Side-chain edits to a minibinder against an N-acetyltransferase domain protein

The target is an N-acetyltransferase domain-containing protein from Pseudomonadota.

Target sequence: MNEPSPTVRDNVELSRYEMDIGSDVAFARYRREGATVTINHVETPAALRGQGVASRLMGGILETIRHNDEKVVAACSFARAYLADHPEHDDLRG

Starting minibinder sequence: SDEEDEEELAREIEEALEELLELLEAFDKYGPKASPAERRRMKRRLRRRLRYLERLAKQLPGQDDAYNLIEMIKRSPAMKRLQ

Predicted starting complex, target first:
């Protein structure tokens, strides 16, 4: 796998991963328990609908989790679907 | 009332979304071991549930989660596994 997206950052203070798209921000909220990150909400600006932003965000999150030697749990509908659709990340499942 | 109708539609959308997710997860987990005929049946069911969710979501504004999921599945390489 390639390195994580350079636009995805971990906002520890708000417990969410963020990705800037111009002046808009897409984000995914999480809960961290040890080395396991549970993604419980993914939100994209409505103005960016149809551009694959949520998928790009999730891909960058998973690469970040991989680089940090962590595991992921999907606790929302989009995150569940993304992992099911991308079995190359099955090794990250917590 | 219109408010009650929208709440019922939202519940139907959430139910359809969960059913689609369960089918997708089952296809990912069990599809590689299924016979070709079983896989074709699973793919048809997934496609029908996807179209159903799409029809419902168009009727109610603010269904970003459902819309993002539909777009992901329709445009992803894994859609070939659903055909």
């Amino acid at each position: 796998m390639n390195e994580p997206s350079p636009t995805v950052r971990d906002n520890v203070e708000l417990s969410r991963y963020e990705m800037d798209i111009g002046s808009d921000v897409a984000f995914a909220r999480y809960r961290r328990e040890g080395a396991t990150v549970t993604i419980n909400h993914v939100e994209t600006p409505a103005a960016l609908r149809g551009q694959g932003v949520a998928s790009r965000l999730m891909g960058g999150i998973l690469e970040t989790i991989r680089h940090n030697d962590e595991k992921v749990v999907a606790a929302c509908s989009f995150a569940r679907a993304y992992l099911a659709d991308h079995p190359e990340h099955d090794d990250l499942r917590g | 009332s219109d408010e009650e109708d929208e709440e019922e539609l939202a519940r139907e959308i959430e139910e359809a979304l969960e059913e689609l997710l369960e089918l997708l997860e089952a296809f990912d987990k069990y599809g590689p071991k299924a016979s070709p005929a079983e896989r074709r049946r699973m793919k048809r069911r997934l496609r029908r549930r996807l179209r159903y969710l799409e029809r419902l979501a168009k009727q109610l504004p603010g269904q970003d989660d459902a819309y993002n999921l539909i777009e992901m599945i329709k445009r992803s390489p894994a859609m070939k596994r659903l055909q």

Nothing here was measured: every structure and every effect on binding is a computed prediction.

The first candidate carries Glu25Phe in the binder's first helix, where the glutamate forms a salt bridge with target Arg80. The edit is predicted to render the binder far more potent. Phe25 lies against target Arg80 and Ala84, and elsewhere binder Asp65 gains a hydrogen bond to the backbone of target Ser77, although a few other contacts lapse. Covering this part of the target helix with a nonpolar ring is probably worth more than the ion pair. This candidate becomes the parent, the design on which further edits are made.

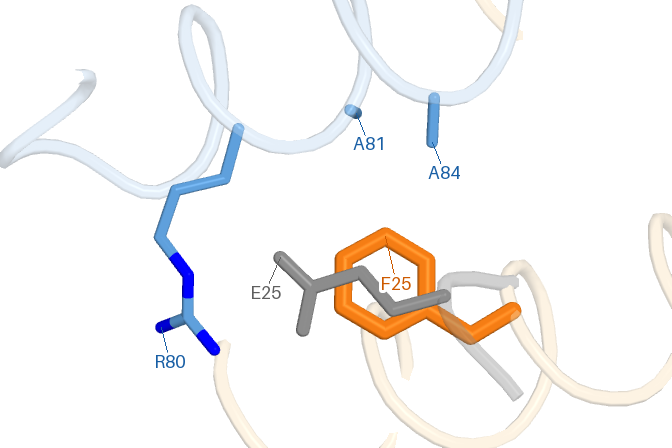
Glu25Phe beside target Arg80, Ala81 and Ala84, with the old side chain gray, the new one orange and target residues blue. Throughout, dashed lines are the polar contacts of just the one model drawn; the text goes by what most predictions agree on, which may be fewer bonds.

Asp65Ser+Asn68Val+Glu71Thr changes three polar residues in the third helix. All hydrogen-bond to the target's backbone: Asp65 at Ser77 and Phe78, Asn68 at Val42, and Glu71 at Gly50, Gln51 and Gly52. It seems from the prediction that this variant binds far less strongly than the parent. The model finds no reliable placement for it. Disrupting so much hydrogen bonding is a plausible cause, but no single edit can be blamed.

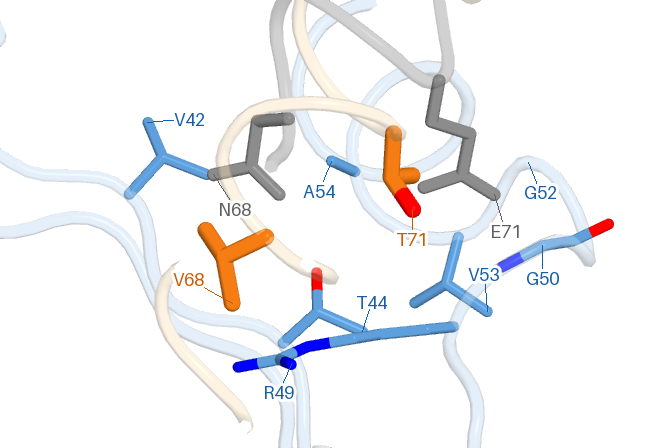
Asn68Val and Glu71Thr, overlaid on the parent's pose, near target Val42, Thr44, Gly50 and Gly52.

Next is Leu21Gln+Leu24Phe+Asn68Leu. Binder Leu21 rests on target Ser77, Arg80 and Ala81, Leu24 grazes target Ala81, and Asn68 sits against target Ala54 and Phe78 while making its backbone bond. This form of the binder is expected to grip the target far less tightly. Its pose is too uncertain to read contacts from. The edits put a polar group at a packing position and a nonpolar group at a hydrogen-bonding one, and either could be costly.

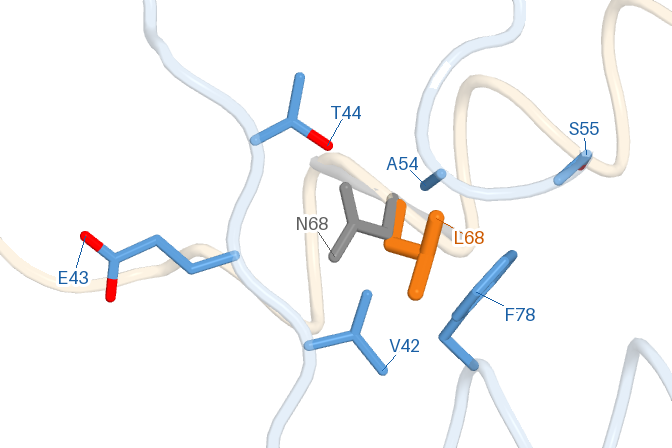
Asn68Leu, overlaid on the parent's pose, among target Val42, Thr44, Ala54 and Phe78.

Arg75Asn shortens a third-helix residue that hydrogen-bonds to the backbone of target Gly50 and leans on target Gly52. As a variant of the parent, it is a weaker binder in the model. Asn75 makes no lasting contact with the target, which suggests that in this parent the shorter side chain cannot hold on to the loop.

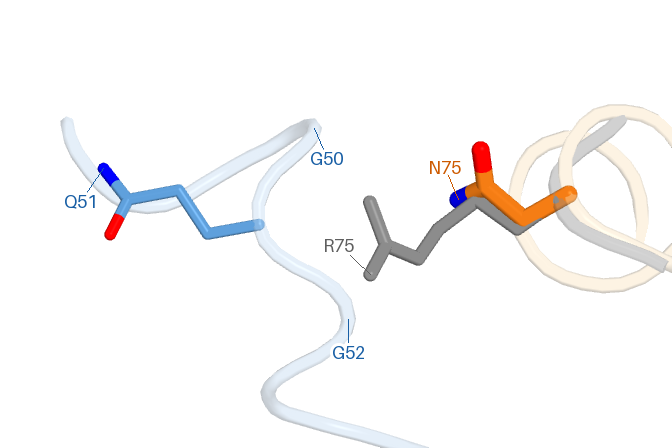
Arg75Asn beside target Gly50, Gln51 and Gly52.

Leu21Tyr+Asn68Val enlarges the leucine lying on target Ser77, Arg80 and Ala81, and replaces the asparagine bonded to target Val42. By the model's reckoning, the variant is a far weaker binder than the parent. No dependable pose emerges. Valine has no side-chain amide to offer the target's backbone, and tyrosine may be too bulky for the leucine's place.

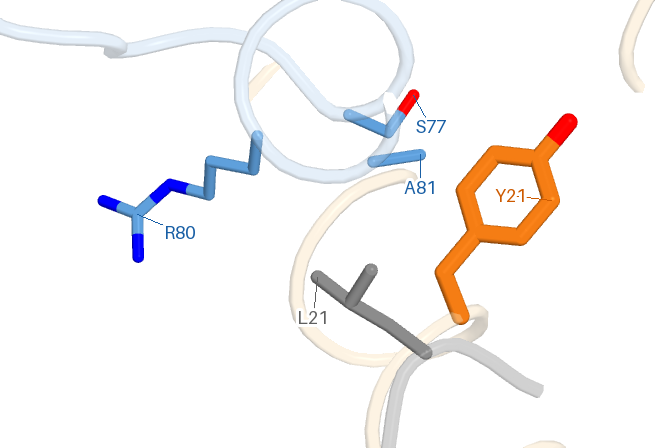
Leu21Tyr beside target Ser77, Arg80 and Ala81.

Phe25Asn+Glu71Asp replaces the ring covering target Arg80 and Ala84, and shortens the acid that bonds to the target backbone from Gly50 to Gly52. In the prediction, the pair appears to compromise binding. Asn25 has no stable contact, while Asp71 still touches target Gly50 but hydrogen-bonds only to Gly52. Given the earlier gain from Phe25, losing the ring is a likely cause, though this candidate does not separate the edits.

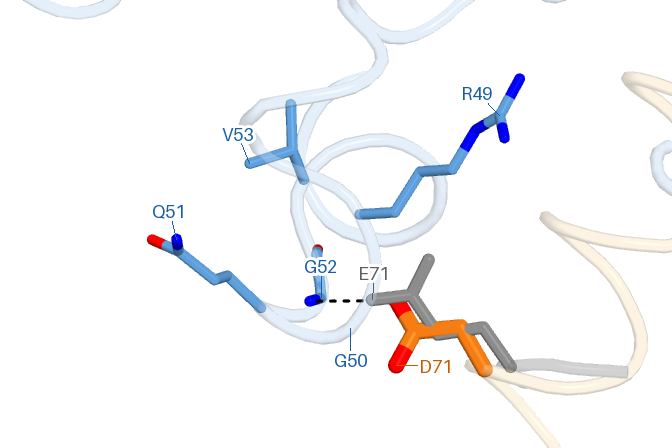
Glu71Asp beside the target stretch from Arg49 to Val53.

Leu69His+Glu71Val alters a leucine that lightly brushes target Ser77, Phe78 and Ala81, together with the same loop-binding glutamate. The edits render the binder far less potent in the model, which cannot settle on a bound arrangement. Valine cannot replace the glutamate's hydrogen bonds, and a polar histidine may fit poorly beside the target's phenylalanine and alanine.

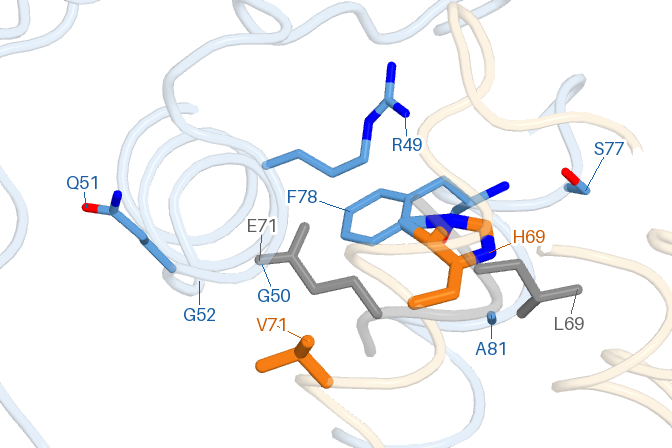
Glu71Val and Leu69His with target Arg49 to Gly52, Ser77, Phe78 and Ala81.

Tyr67Glu puts an acid in place of a third-helix ring that lies against target Arg49. The computed variant seems to bind far less strongly than the parent. Yet Glu67 forms a salt bridge with that arginine, and binder Ser76 gains a hydrogen bond to target Asp85. The contacts do not explain the result, a reminder that a new salt bridge does not guarantee a better design.

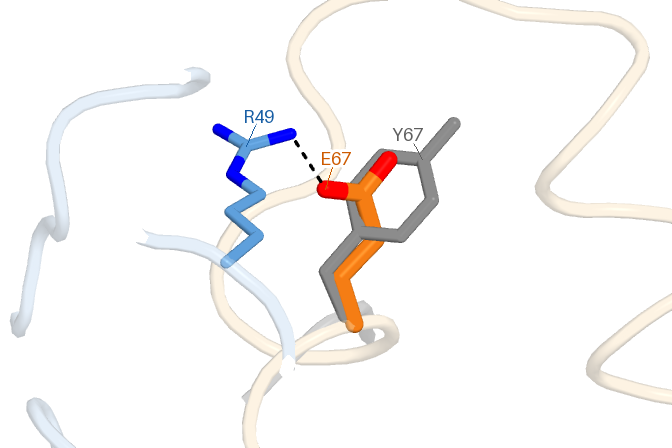
Tyr67Glu beside target Arg49.

Leu21Tyr+Leu69Lys changes two leucines facing target Ser77 and Ala81, the first in close contact and the second only just touching. This form is predicted to grip the target far less tightly, and its position on the target is unresolved. A larger ring and a charged lysine may both be hard to accommodate over this small patch.

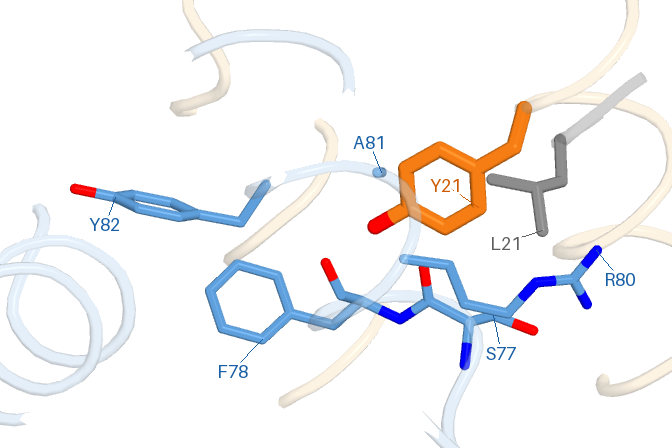
Leu21Tyr, overlaid on the parent's pose, near target Ser77, Phe78, Arg80, Ala81 and Tyr82.

Asp28Lys+Glu71Asp reverses a first-helix negative charge that sits close to the likewise negative target Asp85, and shortens the glutamate bonded to the target's Gly50 to Gly52 loop. As a variant of the parent, it is a stronger predicted binder. Lys28 forms a salt bridge with target Asp85, Asp71 keeps the bond to target Gly52, and binder Asn68 gains one to target Thr44. Turning repulsion into attraction is the likeliest explanation, although neither edit is tested alone. Both join Phe25 in the new parent.

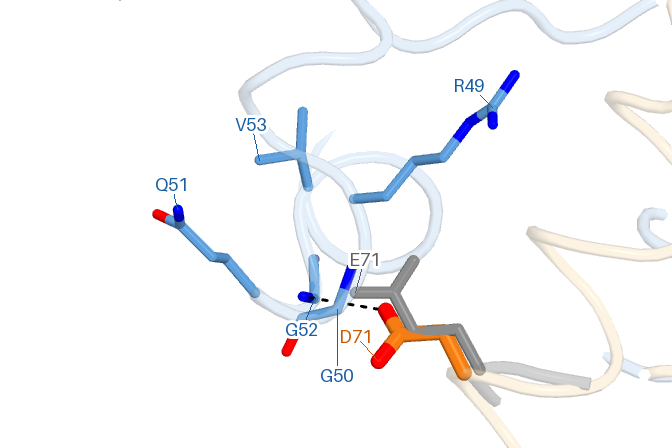
Glu71Asp with target Arg49, Gly50, Gln51, Gly52 and Val53.

Leu24Tyr+Tyr67Asp+Leu69Ile spans both contacting helices. In the parent, Leu24 rests on target Ala81, Tyr67 lies against target Arg49, and Leu69 skims target Phe78 and Ala81. By the model's reckoning, this variant is a stronger binder than the parent. Tyr24 hydrogen-bonds to target Asp85, Asp67 forms a salt bridge with target Arg49, and Ile69 settles onto target Ser77, Phe78 and Ala81. Binder Leu17 and Leu21 ease away from target Ser77, and binder Glu18 loses its salt bridge to target Arg80. The new polar contacts and closer packing presumably outweigh those losses, but the credit cannot be divided. All three edits pass into the new parent.

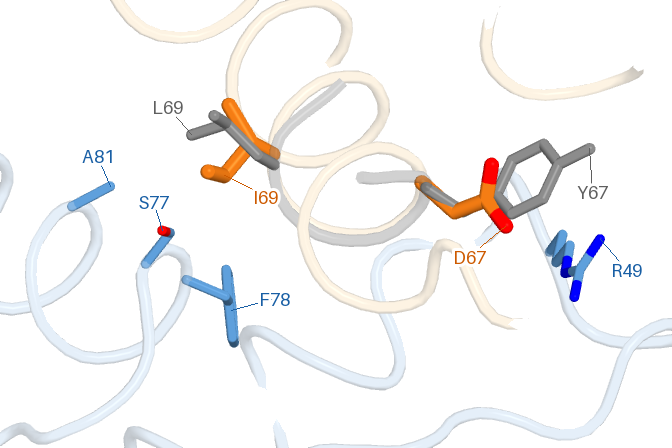
Leu69Ile and Tyr67Asp with target Arg49, Ser77, Phe78 and Ala81.

Arg75Asn is now tried on this parent, where the arginine lies against target Gln51 and Gly52. In the prediction, the edit appears to be neutral. Asn75 here hydrogen-bonds to the backbone of target Gly50, which may offset the lost packing. The same edit was costly when it left no contact, so its effect seems to depend on the surrounding design. The parent keeps Arg75.

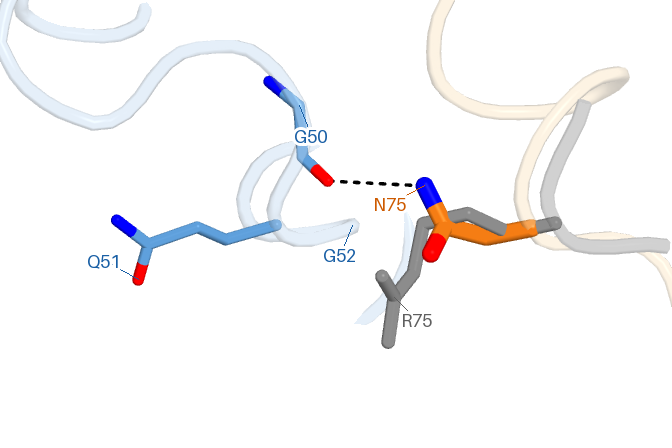
Arg75Asn next to the target loop residues Gly50, Gln51 and Gly52.

Leu17Asp+Phe25Tyr places a charge where a first-helix leucine grazes target Ser77, and adds a hydroxyl to the ring now lying on target Ala84 and Asp85. The pair is predicted to render the binder far less potent. Asp17 remains at the fringe, and Tyr25 keeps the packing and adds a hydrogen bond to the backbone of target Ala81, while binder Ile69 loses its contact with that alanine. These small shifts hardly account for so large a drop. The cost of stripping water from either new polar group might contribute.

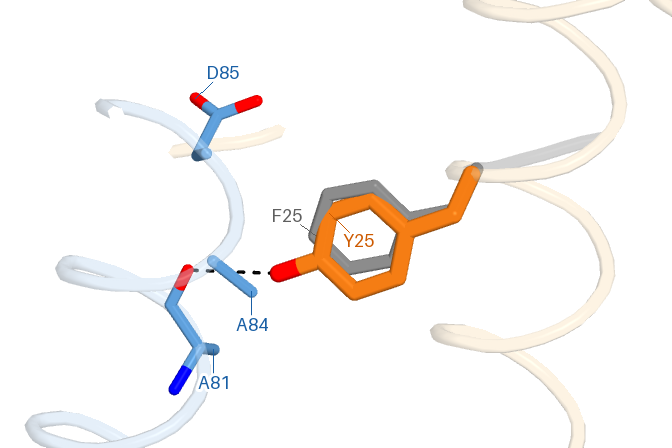
Phe25Tyr beside target Ala81, Ala84 and Asp85.

Lys28Tyr replaces the lysine that engages target Asp85 through both a salt bridge and a backbone hydrogen bond. It seems from the model that this variant binds less strongly than the parent. Tyr28 only just reaches the aspartate. As a lone edit, it supports the idea that a positive charge is useful here.

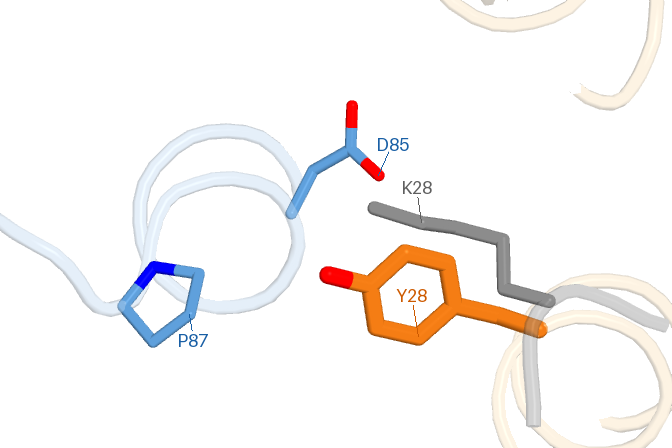
Lys28Tyr near target Asp85 and Pro87.

Leu21Tyr+Lys28Arg enlarges the leucine resting on target Ala81 and swaps the lysine paired with target Asp85 for another positive residue. This form is expected to grip the target less tightly. Arg28 reproduces the lysine's bonds and Tyr21 still meets the alanine, so the contacts offer no clear reason. Every candidate with Tyr21 fares worse, hinting at crowding, but that edit never appears alone.

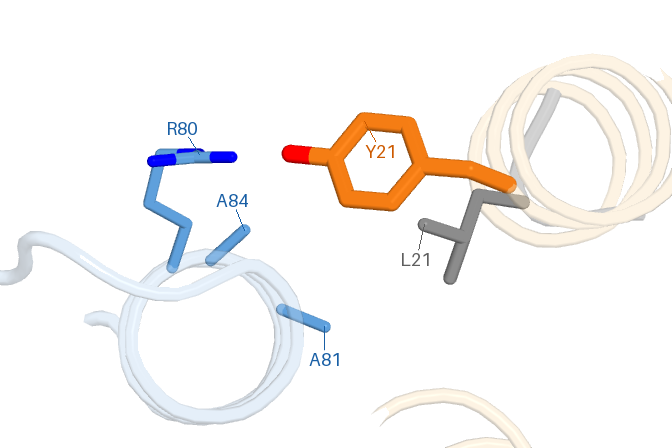
Leu21Tyr beside target Arg80, Ala81 and Ala84.

Asp67Gln removes the charge from the binder residue that forms a salt bridge with target Arg49. As a variant of the parent, it is modelled as an about equally effective binder. Gln67 still lies against the arginine without the ion pair, suggesting that the salt bridge is dispensable. The parent keeps Asp67.

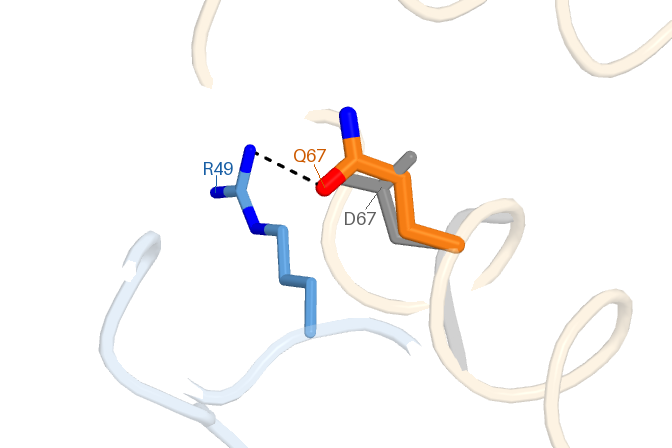
Asp67Gln beside target Arg49.

The best design overall is Leu24Tyr+Glu25Phe+Asp28Lys+Tyr67Asp+Leu69Ile+Glu71Asp. It has a confidently modelled interface and is predicted to bind far better than the starting design.

Final sequence: SDEEDEEELAREIEEALEELLELYFAFKKYGPKASPAERRRMKRRLRRRLRYLERLAKQLPGQDDADNIIDMIKRSPAMKRLQ

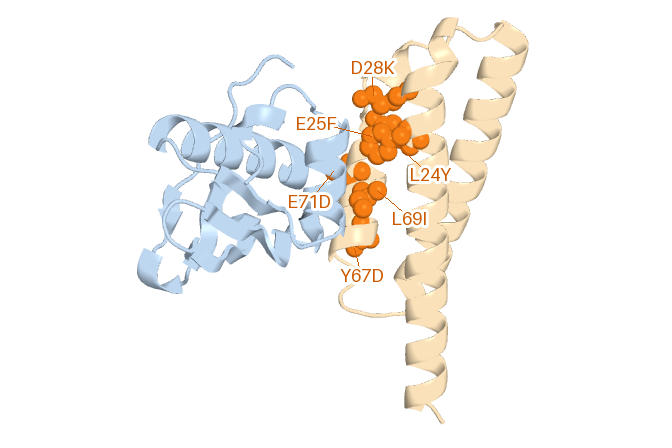
The whole final complex, with the target pale blue, the binder pale orange and the side chains that differ from the start as orange spheres.

The predictions favor a binder whose first helix covers the target helix from Ala81 to Asp85. Phenylalanine at binder position 25 has the clearest support, followed by lysine at 28 opposite target Asp85. Leucine at 21 and a hydrogen-bonding tyrosine at 24 complete this face, although both positions are only ever edited alongside others.

On the third helix, the favored design sets nonpolar Ile69 and Met72 against target Phe78 and Ala81, with polar side chains bonding to the target's backbone: binder Asp65 to Ser77 and Phe78, Asn68 to Val42, and an acid at 71 to the glycine-rich loop around Gly52. There is some latitude at binder position 67, where glutamine does as well as aspartate, and at 75, where asparagine matches arginine only in the later parent.

The predictions argue against glutamate at binder position 25, tyrosine at 28, and exchanging Tyr67 alone for glutamate. They also disfavor combinations that remove the hydrogen-bonding groups at 65, 68 or 71, put tyrosine or glutamine at 21, or bring polar groups to 17, 25 or 69. Overall, they reward nonpolar cover on the target helix, hydrogen bonds to the target's backbone and a positive partner for target Asp85.